Antibody Fv design against a Flavobacterium DUF721 domain

The binder covers a largely helical face of a DUF721 domain-containing protein from an unclassified Flavobacterium, along with part of its N-terminal tail. Every structure and outcome here is computed, and none rests on a binding measurement.

Target: MKRFNDDYSISDVMKEFIKTSNLEKGLNEVQVKELWGSLMGPTIANYTTQIDFHRNILYVALNSAVLKQELLLGKQKIIDLFNKELGKELVKDLIFR

Starting Fv: VH: EVHLQQSGPELVKPGASVKMSCKTSGYTFDRYELHWMKQSHGKSLEWIGGINPLFNLITYNQKFKVRATLTVGRSSSTAYMDLRSLTSEDSAVYYCVRPGDTVTGSLMVWGAGTTVTVSS VL: DIVLTQSPGSLTVSLGQRATISCRASESLGGSNYRYLHWYQQKPGQSPKLLIYRISNLAFGIPARFNGSGSGTDFALTINPVEADDVATYFCQQFHLDSITFGGGTKLEIK

Predicted structure:
């Protein structure tokens, strides 16, 4: 298990994490949550109440309406960030609930 | 190597403003939040606010929200804090701080601090 | 805001002995994701340094004689055995929602 308090490239850490998981079945809840927190940062992660990945769609629940609005404006940027760090076009859409 | 280079010490009069900087290097500026902390001499740390540069999301401690403004210069990978209407209670060391890679909210990379002295 | 109350405010121990520093949170931490307590060491004239993240995990390069524990509202940092290099002030910290708070600090001295 790697320590995460160094300045590793997030891509390297996420790639190793994903490699040890069966991605052909998609990301499980633990993997999705870790990836979300690592890519979005602790402030956004703190407001996240639920996150799921199903059929290539990322579902995110936030307990801040203002944050939800701001992130919705950057929806494609978030999708691109996820897929860049995963190394493939796995996330097709992002839905805020 | 991640480094946060903070601007030099400031000596100011009550009622003035100060703008301090935190120049970052060794990482992709947009990929991490930056936070500002105040530490008065012999005291604990007090959070002022933070910024997520990727989304331009800014959060403030309510105590500082009226007097503090956080900004970034993305092309120079630099964060700024403007603190206004200074009193003697604002004499402190001010740190910029970057979280680590974990989702835990631990504060891994610290600048050396900017000392602000407010003298009457 | 979550208030973190540290005790004692200062602590004097002999070299080689155990030091225990307490941090109490005004609301329960842990149990849910992203709600963690962290510990920092600060020596005079220096910035704080991360010791322990997520209650009990040692940060990179931190010796195993530092140990974090606790759950709910009660957390502790234990240093065993205490060495001369451990003279410092120690802070607990939490990050919940968009609020960061620190404990008041505990100054460790060696007699």
């Amino acid at each position: 298990m790697k320590r995460f308090n160094d300045d590793y490239s997030i891509s390297d850490v996420m790639k190793e994490f994903i490699k040890t998981s069966n991605l052909e079945k998609g990301l499980n809840e633990v993997q999705v949550k870790e990836l979300w927190g690592s890519l979005m940062g602790p402030t956004i992660a703190n407001y996240t109440t639920q996150i799921d990945f199903h059929r290539n769609i990322l579902y995110v629940a936030l307990n801040s309406a203002v944050l939800k609005q701001e992130l919705l404006l950057g929806k494609q940027k978030i999708i691109d960030l996820f897929n860049k760090e995963l190394g493939k076009e796995l996330v097709k859409d992002l839905i805020f609930r | 190597e991640v480094h946060l280079q903070q601007s030099g010490p400031e000596l100011v009069k009550p009622g003035a403003s100060v703008k301090m900087s935190c120049k970052t290097s060794g990482y992709t500026f947009d990929r991490y939040e930056l936070h500002w902390m105040k530490q008065s001499h012999g005291k604990s740390l007090e959070w002022i606010g933070g910024i997520n540069p990727l989304f331009n999301l800014i959060t403030y401690n309510q105590k500082f929200k009226v007097r503090a403004t956080l900004t970034v210069g993305r092309s120079s990978s630099t964060a700024y804090m403007d603190l206004r209407s200074l009193t003697s209670e604002d004499s402190a060391v001010y740190y910029c701080v970057r979280p680590g890679d974990t989702v835990t909210g631990s504060l891994m990379v610290w600048g050396a601090g900017t000392t602000v002295t407010v003298s009457s | 805001d979550i208030v973190l109350t540290q005790s004692p405010g200062s602590l004097t121990v002999s070299l080689g002995q155990r030091a225990t520093i307490s941090c109490r949170a005004s609301e329960s931490l842990g149990g849910s994701n992203y709600r963690y307590l962290h510990w920092y060491q600060q020596k005079p004239g220096q910035s704080p340094k991360l010791l322990i993240y997520r209650i009990s995990n040692l940060a990179f390069g931190i010796p195993a004689r530092f140990n974090g524990s606790g759950s709910g509202t009660d957390f502790a940092l234990t240093i065993n055995p205490v060495e001369a290099d451990d003279v410092a002030t120690y802070f607990c910290q939490q990050f919940h929602l968009d609020s960061i708070t620190f404990g008041g600090g505990t100054k460790l001295e060696i007699k």

Numbering is sequential along each chain. At the start, heavy E33 hydrogen-bonds to target T43, and heavy F55 lies against target M40, I44, L71 and I78. Each candidate modifies the baseline, the best design so far.

Candidate 1. Heavy L54Y + light Y53G + light L97A. Heavy L54 touches target K77, light L97 meets target N46 and Y47, and framework light Y53 has no stable contact. Affinity is estimated to be close to the baseline's, so the baseline stays. The tyrosine adds target L81 and another hydrogen bond to K77, while the alanine only grazes the target, so gain and loss may cancel.

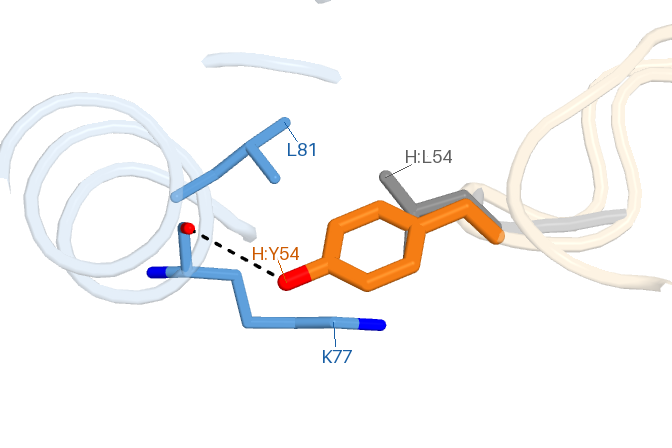
Heavy L54Y near target K77 and L81, with the old side chain gray, the new one orange and target residues blue. Only one of the repeated predictions is pictured each time, with dashes for its possible hydrogen bonds; the text counts only contacts that most of the models share.

Candidate 2. Heavy R31E + heavy T59H + light L97I. Heavy R31 touches target L81 and pairs with E85, heavy T59 grazes target T43, and light L97 hydrogen-bonds through its backbone to target N46. The variant is predicted to lose affinity. The histidine rests on T43, but the salt bridge and backbone bond disappear. A glutamate probably suits the neighborhood of acidic E85 poorly.

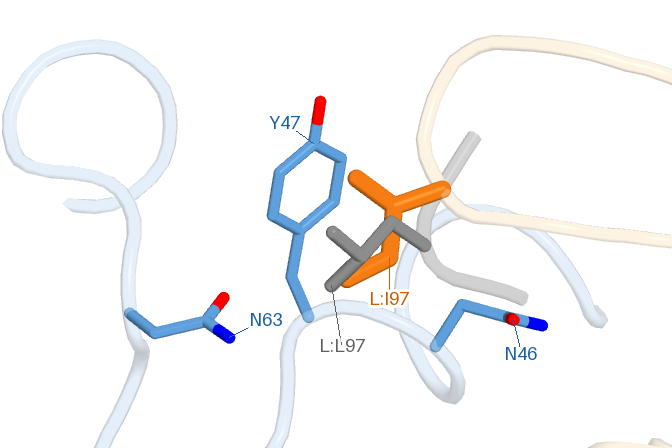
Light L97I near target N46, Y47 and N63.

Candidate 3. Heavy T102I + light F60D + light F95W. Heavy T102 has no stable contact, light F60 lies on target N5 and D6, and light F95 on target P42. The computed result is tighter binding, and this becomes the baseline. The isoleucine reaches target I10, the aspartate pairs with target R3, and the tryptophan stays on P42. Added hydrophobic contact and charge pairing could both contribute.

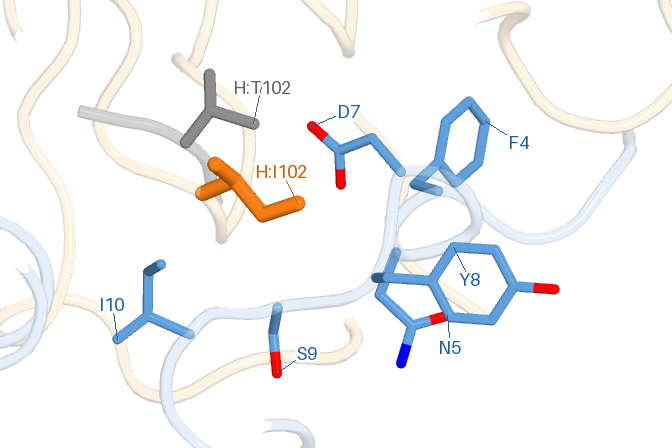
Heavy T102I near target Y8, S9 and I10.

Candidate 4. Heavy G100A + light D60N + light L97I. Heavy G100 has no stable contact, light D60 pairs with target R3, and light L97 meets target N46 and Y47. In the model, the combination hinders binding. The isoleucine preserves its contacts, but the neutral asparagine only brushes target N5. Losing the salt bridge may be the cost in this pose.

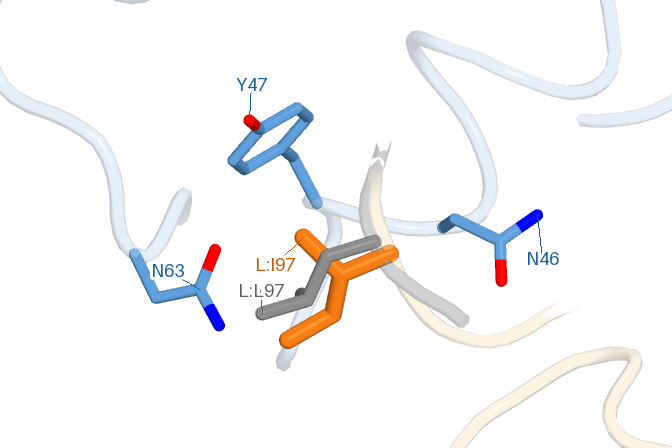
Light L97I beside target N46, Y47 and N63.

Candidate 5. Heavy G105E + light N33L. Neither original residue, in CDR-H3 and CDR-L1 respectively, contacts the target steadily. The binder's predicted hold tightens, and both mutations are carried forward. The leucine lies against target K33 and T48 and bonds to K33 through its backbone, while the glutamate finds no partner. The pose shifts: heavy D101 gains a hydrogen bond to target S38, and light L97 and D98 lose theirs to target N46 and Y47. The leucine's fit against the lysine's hydrocarbon stem is a plausible cause.

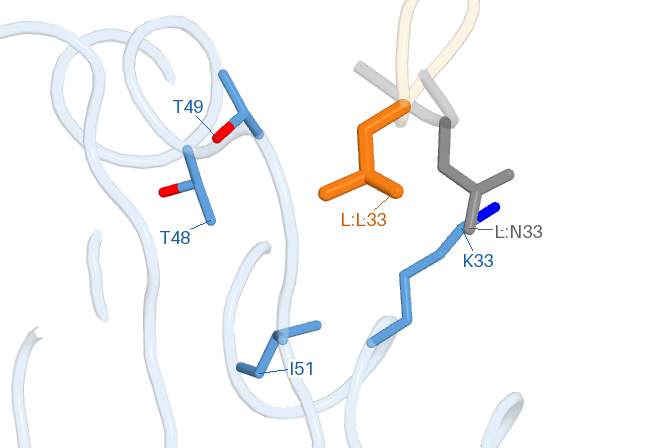
Light N33L near target K33 and T48, with the old binder laid onto the new pose.

Candidate 6. Heavy Y27H + heavy V103Y + light D98V. Heavy Y27 has no stable contact, heavy V103 rests on target E34, and light D98 grazes target Y47. Estimated affinity falls below the baseline's. The new valine meets Y47, but the new tyrosine scarcely reaches E34, and light Y34 loses its hydrogen bond to target G37 as the pose moves. The larger ring may fit poorly against this helix.

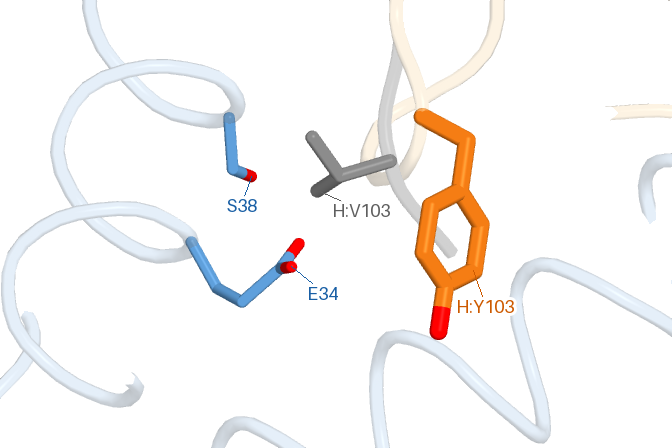
Heavy V103Y near target E34 and S38.

Candidate 7. Heavy R98S + heavy L107Y + light L97I. Neither heavy residue touches the target steadily, and light L97 now lies on target N63. The variant is expected to lose affinity. The isoleucine moves to target Y47, light Y34 loses its bond to target G37, and light Y36 leaves target N46. The heavy mutations make no contact but might reshape CDR-H3.

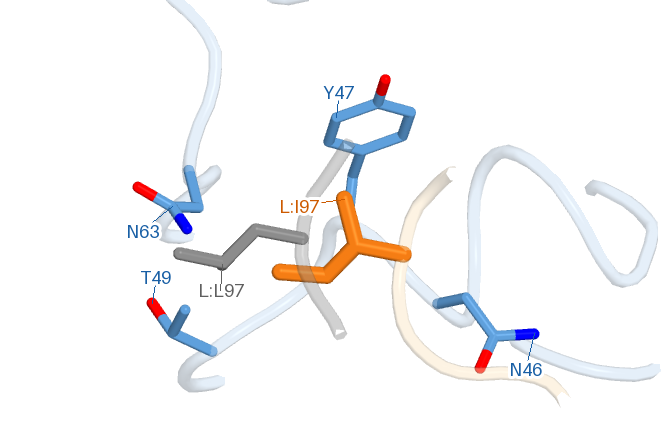
Light L97I among target N46, Y47, T49 and N63.

Candidate 8. Heavy P99L + heavy M108D. In CDR-H3, heavy P99 sits on target P42 and heavy M108 has no stable contact. The pair is predicted to leave binding far weaker. No reliable pose emerges, so contacts cannot explain the result.

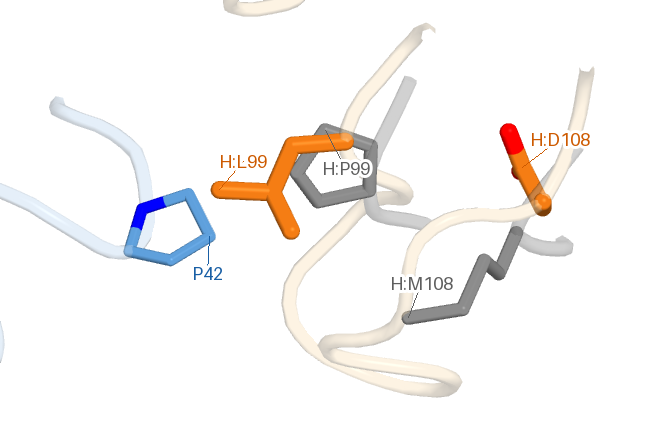
Heavy P99L + heavy M108D, shown with target P42.

Candidate 9. Heavy R31V + light L33E + light L97S. Heavy R31 now only brushes target L39, L81 and E85, light L33 lies on target K33 and T48, and light L97 on target N63. The set greatly hinders modelled binding. The glutamate pairs with K33 and the serine hydrogen-bonds to N63, but light position 33 loses T48 and its backbone bond, and the pose shifts light Y34 off target G37. New polar bonds apparently fail to replace the close fit.

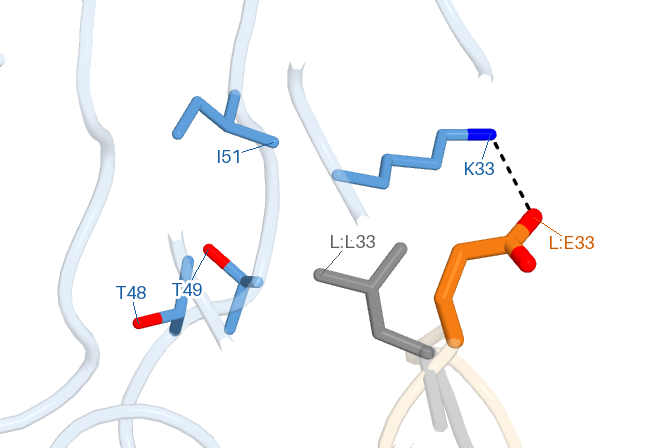
Light L33E near target K33 and T48.

Candidate 10. Heavy I102K + light Y34L + light L97M. Heavy I102 now touches target G37, and light L97 target N63. Light Y34 hydrogen-bonds to the backbone of target K33 and G37 and touches A45. The predicted hold loosens. The lysine reaches target I10 and the methionine bonds to the backbone of target N46, but the leucine retains only A45 in a shifted pose. Lacking a hydroxyl, it probably cannot anchor CDR-L1 as tyrosine does.

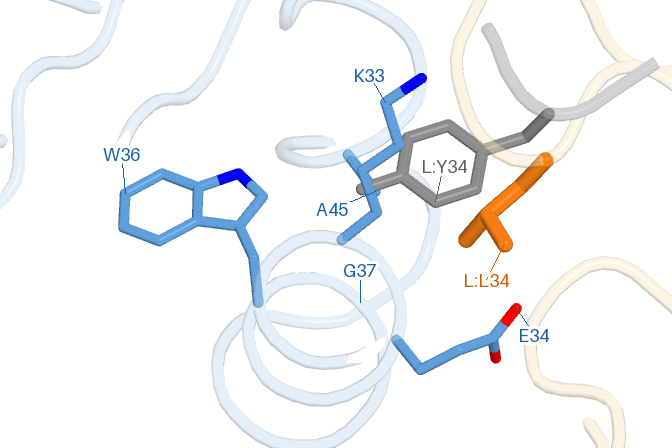
Light Y34L near target K33, G37 and A45.

Candidate 11. Heavy L54E + light R35N + light D60F. Heavy L54 touches target K77 and bonds to it through its backbone. Light R35 has no stable contact, and light D60 no longer has one. Affinity is estimated to exceed the baseline's, and all three mutations are kept. The glutamate adds a salt bridge to K77 and contact with target L81, while the restored phenylalanine lies on target M1 and K2. Either could help, as could removing a positive charge from CDR-L1.

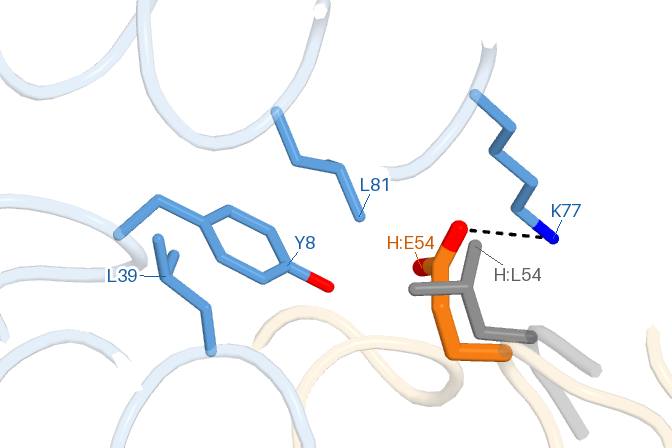
Heavy L54E near target K77 and L81.

Candidate 12. Heavy L57I + heavy P99L + light G30D. Heavy L57 touches target T43 and I44, heavy P99 touches target P42, and light G30 has no stable contact. The variant is expected to roughly keep the baseline's affinity and is not adopted. In a shifted pose, the isoleucine meets target I44 and L67 and the leucine stays on P42. These hydrophobic swaps seem tolerated, so heavy P99L is not always disruptive.

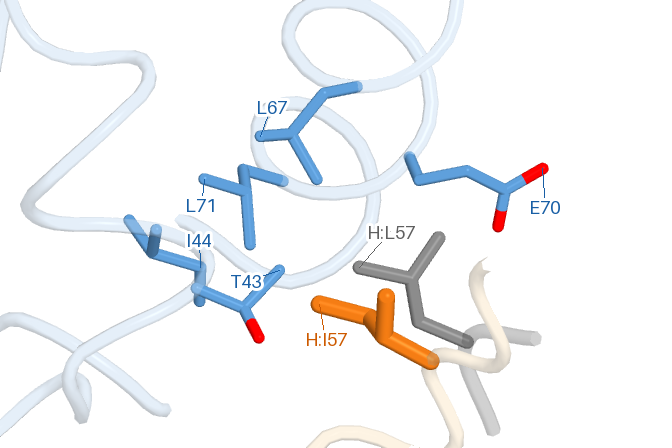
Heavy L57I near target T43, I44 and L67.

Candidate 13. Heavy Y32K + light F60Y + light D98Y. Heavy Y32 grazes target D6 and D7, light F60 lies on target M1 and K2, and light D98 grazes target Y47. Binding is predicted to be less tight. The pose moves, the lysine brushes target S38, and light Y98 meets Y47, but light Y60 loses the tail. That loss may contribute.

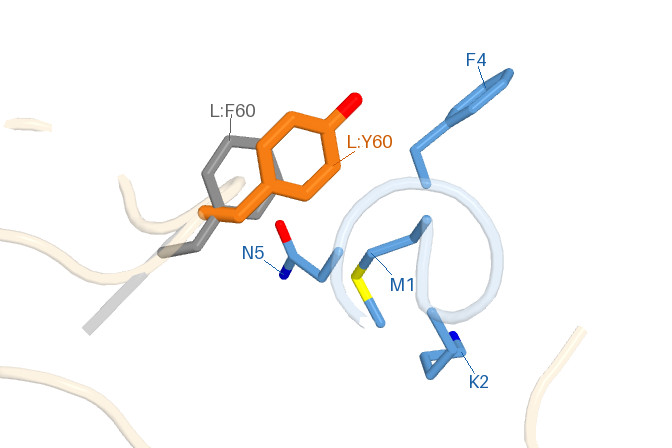
Light F60Y near target M1 and K2.

Candidate 14. Heavy P99L + heavy M108D, now on the newer baseline. Heavy P99 still sits on target P42, and heavy M108 still lacks a stable contact. The pair severely hinders computed binding, again with no dependable pose. Given candidate 12, the aspartate or the combination is suspect.

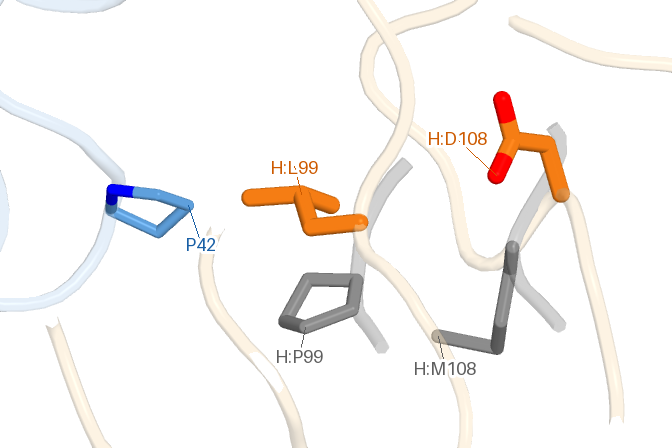
Heavy P99L + heavy M108D, drawn with target P42.

Candidate 15. Heavy M108D + light S32G. Neither original residue has a stable contact. The predicted hold is about unchanged, and the baseline stays. The aspartate sits near the like charge of target D6, perhaps offset by heavy T104 reaching target G37 and P42 as the pose shifts. Heavy P99L and M108D each appear tolerable without the other, suggesting that together they disturb CDR-H3.

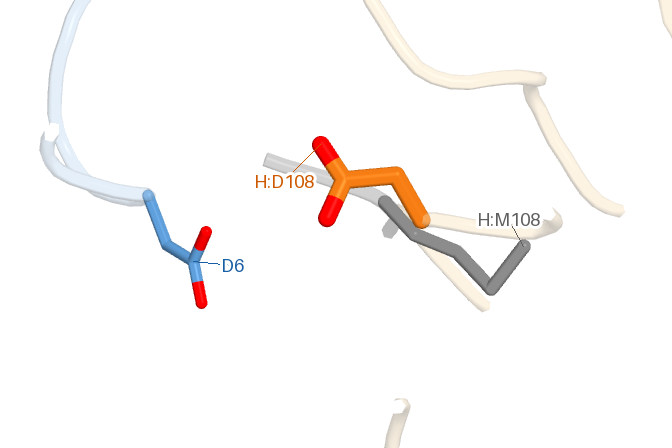
Heavy M108D near target D6, with the old binder laid onto the new pose.

Candidate 16. Heavy D30I + heavy E33A + heavy T59V. Heavy D30 has no stable contact, and heavy T59 grazes target T43. Heavy E33 lies along target G41, P42 and T43, hydrogen-bonding to T43's backbone and side chain. Estimated affinity is far below the baseline's, with no credible pose. Alanine cannot make those bonds, the likeliest cause, although it is not tested alone.

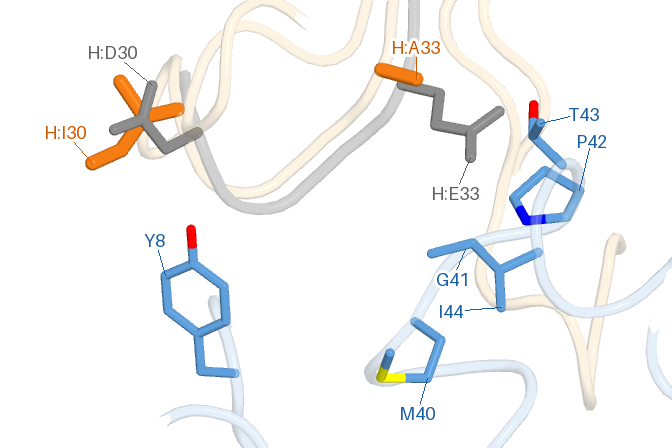
Heavy E33A + heavy D30I near target G41, P42 and T43, with the variant laid onto the earlier design's pose.

Candidate 17. Heavy R31K + heavy L107W + light L97G. Heavy R31 now hydrogen-bonds to target S38 and touches L39, heavy L107 grazes target R3, and light L97 lies on target Y47 and N63. The variant is predicted to lose affinity. The pose shifts, both new heavy residues lack stable contacts, and the glycine offers only a backbone bond to target N46. Losing the arginine's bonds and the leucine's bulk plausibly outweighs that.

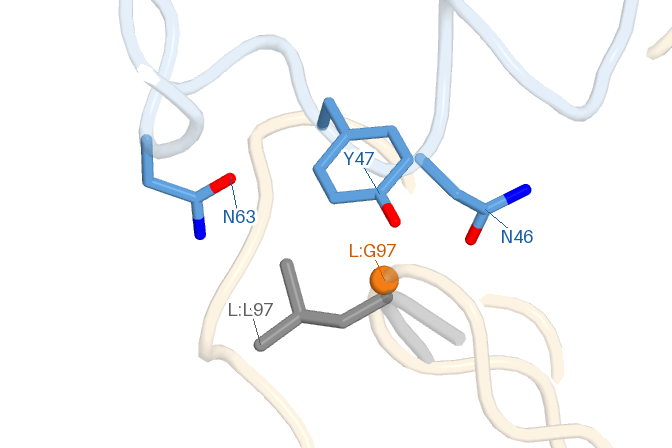
Light L97G near target N46, Y47 and N63.

The best design overall is candidate 11, with a confidently modelled interface and predicted binding far stronger than the starting design's. It carries heavy L54E + T102I + G105E and light N33L + R35N + F95W.

Final Fv: VH: EVHLQQSGPELVKPGASVKMSCKTSGYTFDRYELHWMKQSHGKSLEWIGGINPEFNLITYNQKFKVRATLTVGRSSSTAYMDLRSLTSEDSAVYYCVRPGDIVTESLMVWGAGTTVTVSS VL: DIVLTQSPGSLTVSLGQRATISCRASESLGGSLYNYLHWYQQKPGQSPKLLIYRISNLAFGIPARFNGSGSGTDFALTINPVEADDVATYFCQQWHLDSITFGGGTKLEIK

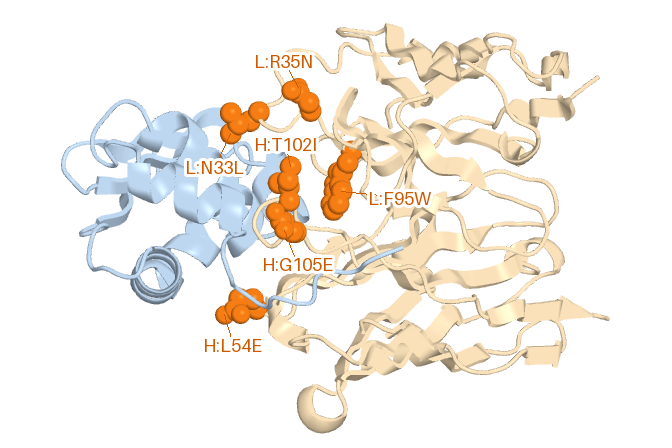
The final complex, with the target pale blue, the binder pale orange and side chains that differ from the start as orange spheres.

The predictions favor a binder centered on target G41 to I44, with a hydrogen-bond acceptor at heavy 33 for T43 and nonpolar residues at heavy 99 and light 95 against P42. Heavy F55, never varied, covers the hydrophobic patch beside it. Target K77 suits glutamate at heavy 54, whereas target K33 appears to prefer leucine at light 33, with light Y34 bonding to the helix backbone. Arginine at heavy 31, leucine at light 97 and, in the final pose, phenylalanine at light 60 are also favored.

The predictions disfavor combining heavy P99L with M108D, stripping the hydrogen-bonding groups from heavy E33 or light Y34, and trading a close fit for a salt bridge. Because every candidate changes several residues, these single-position preferences remain inferences.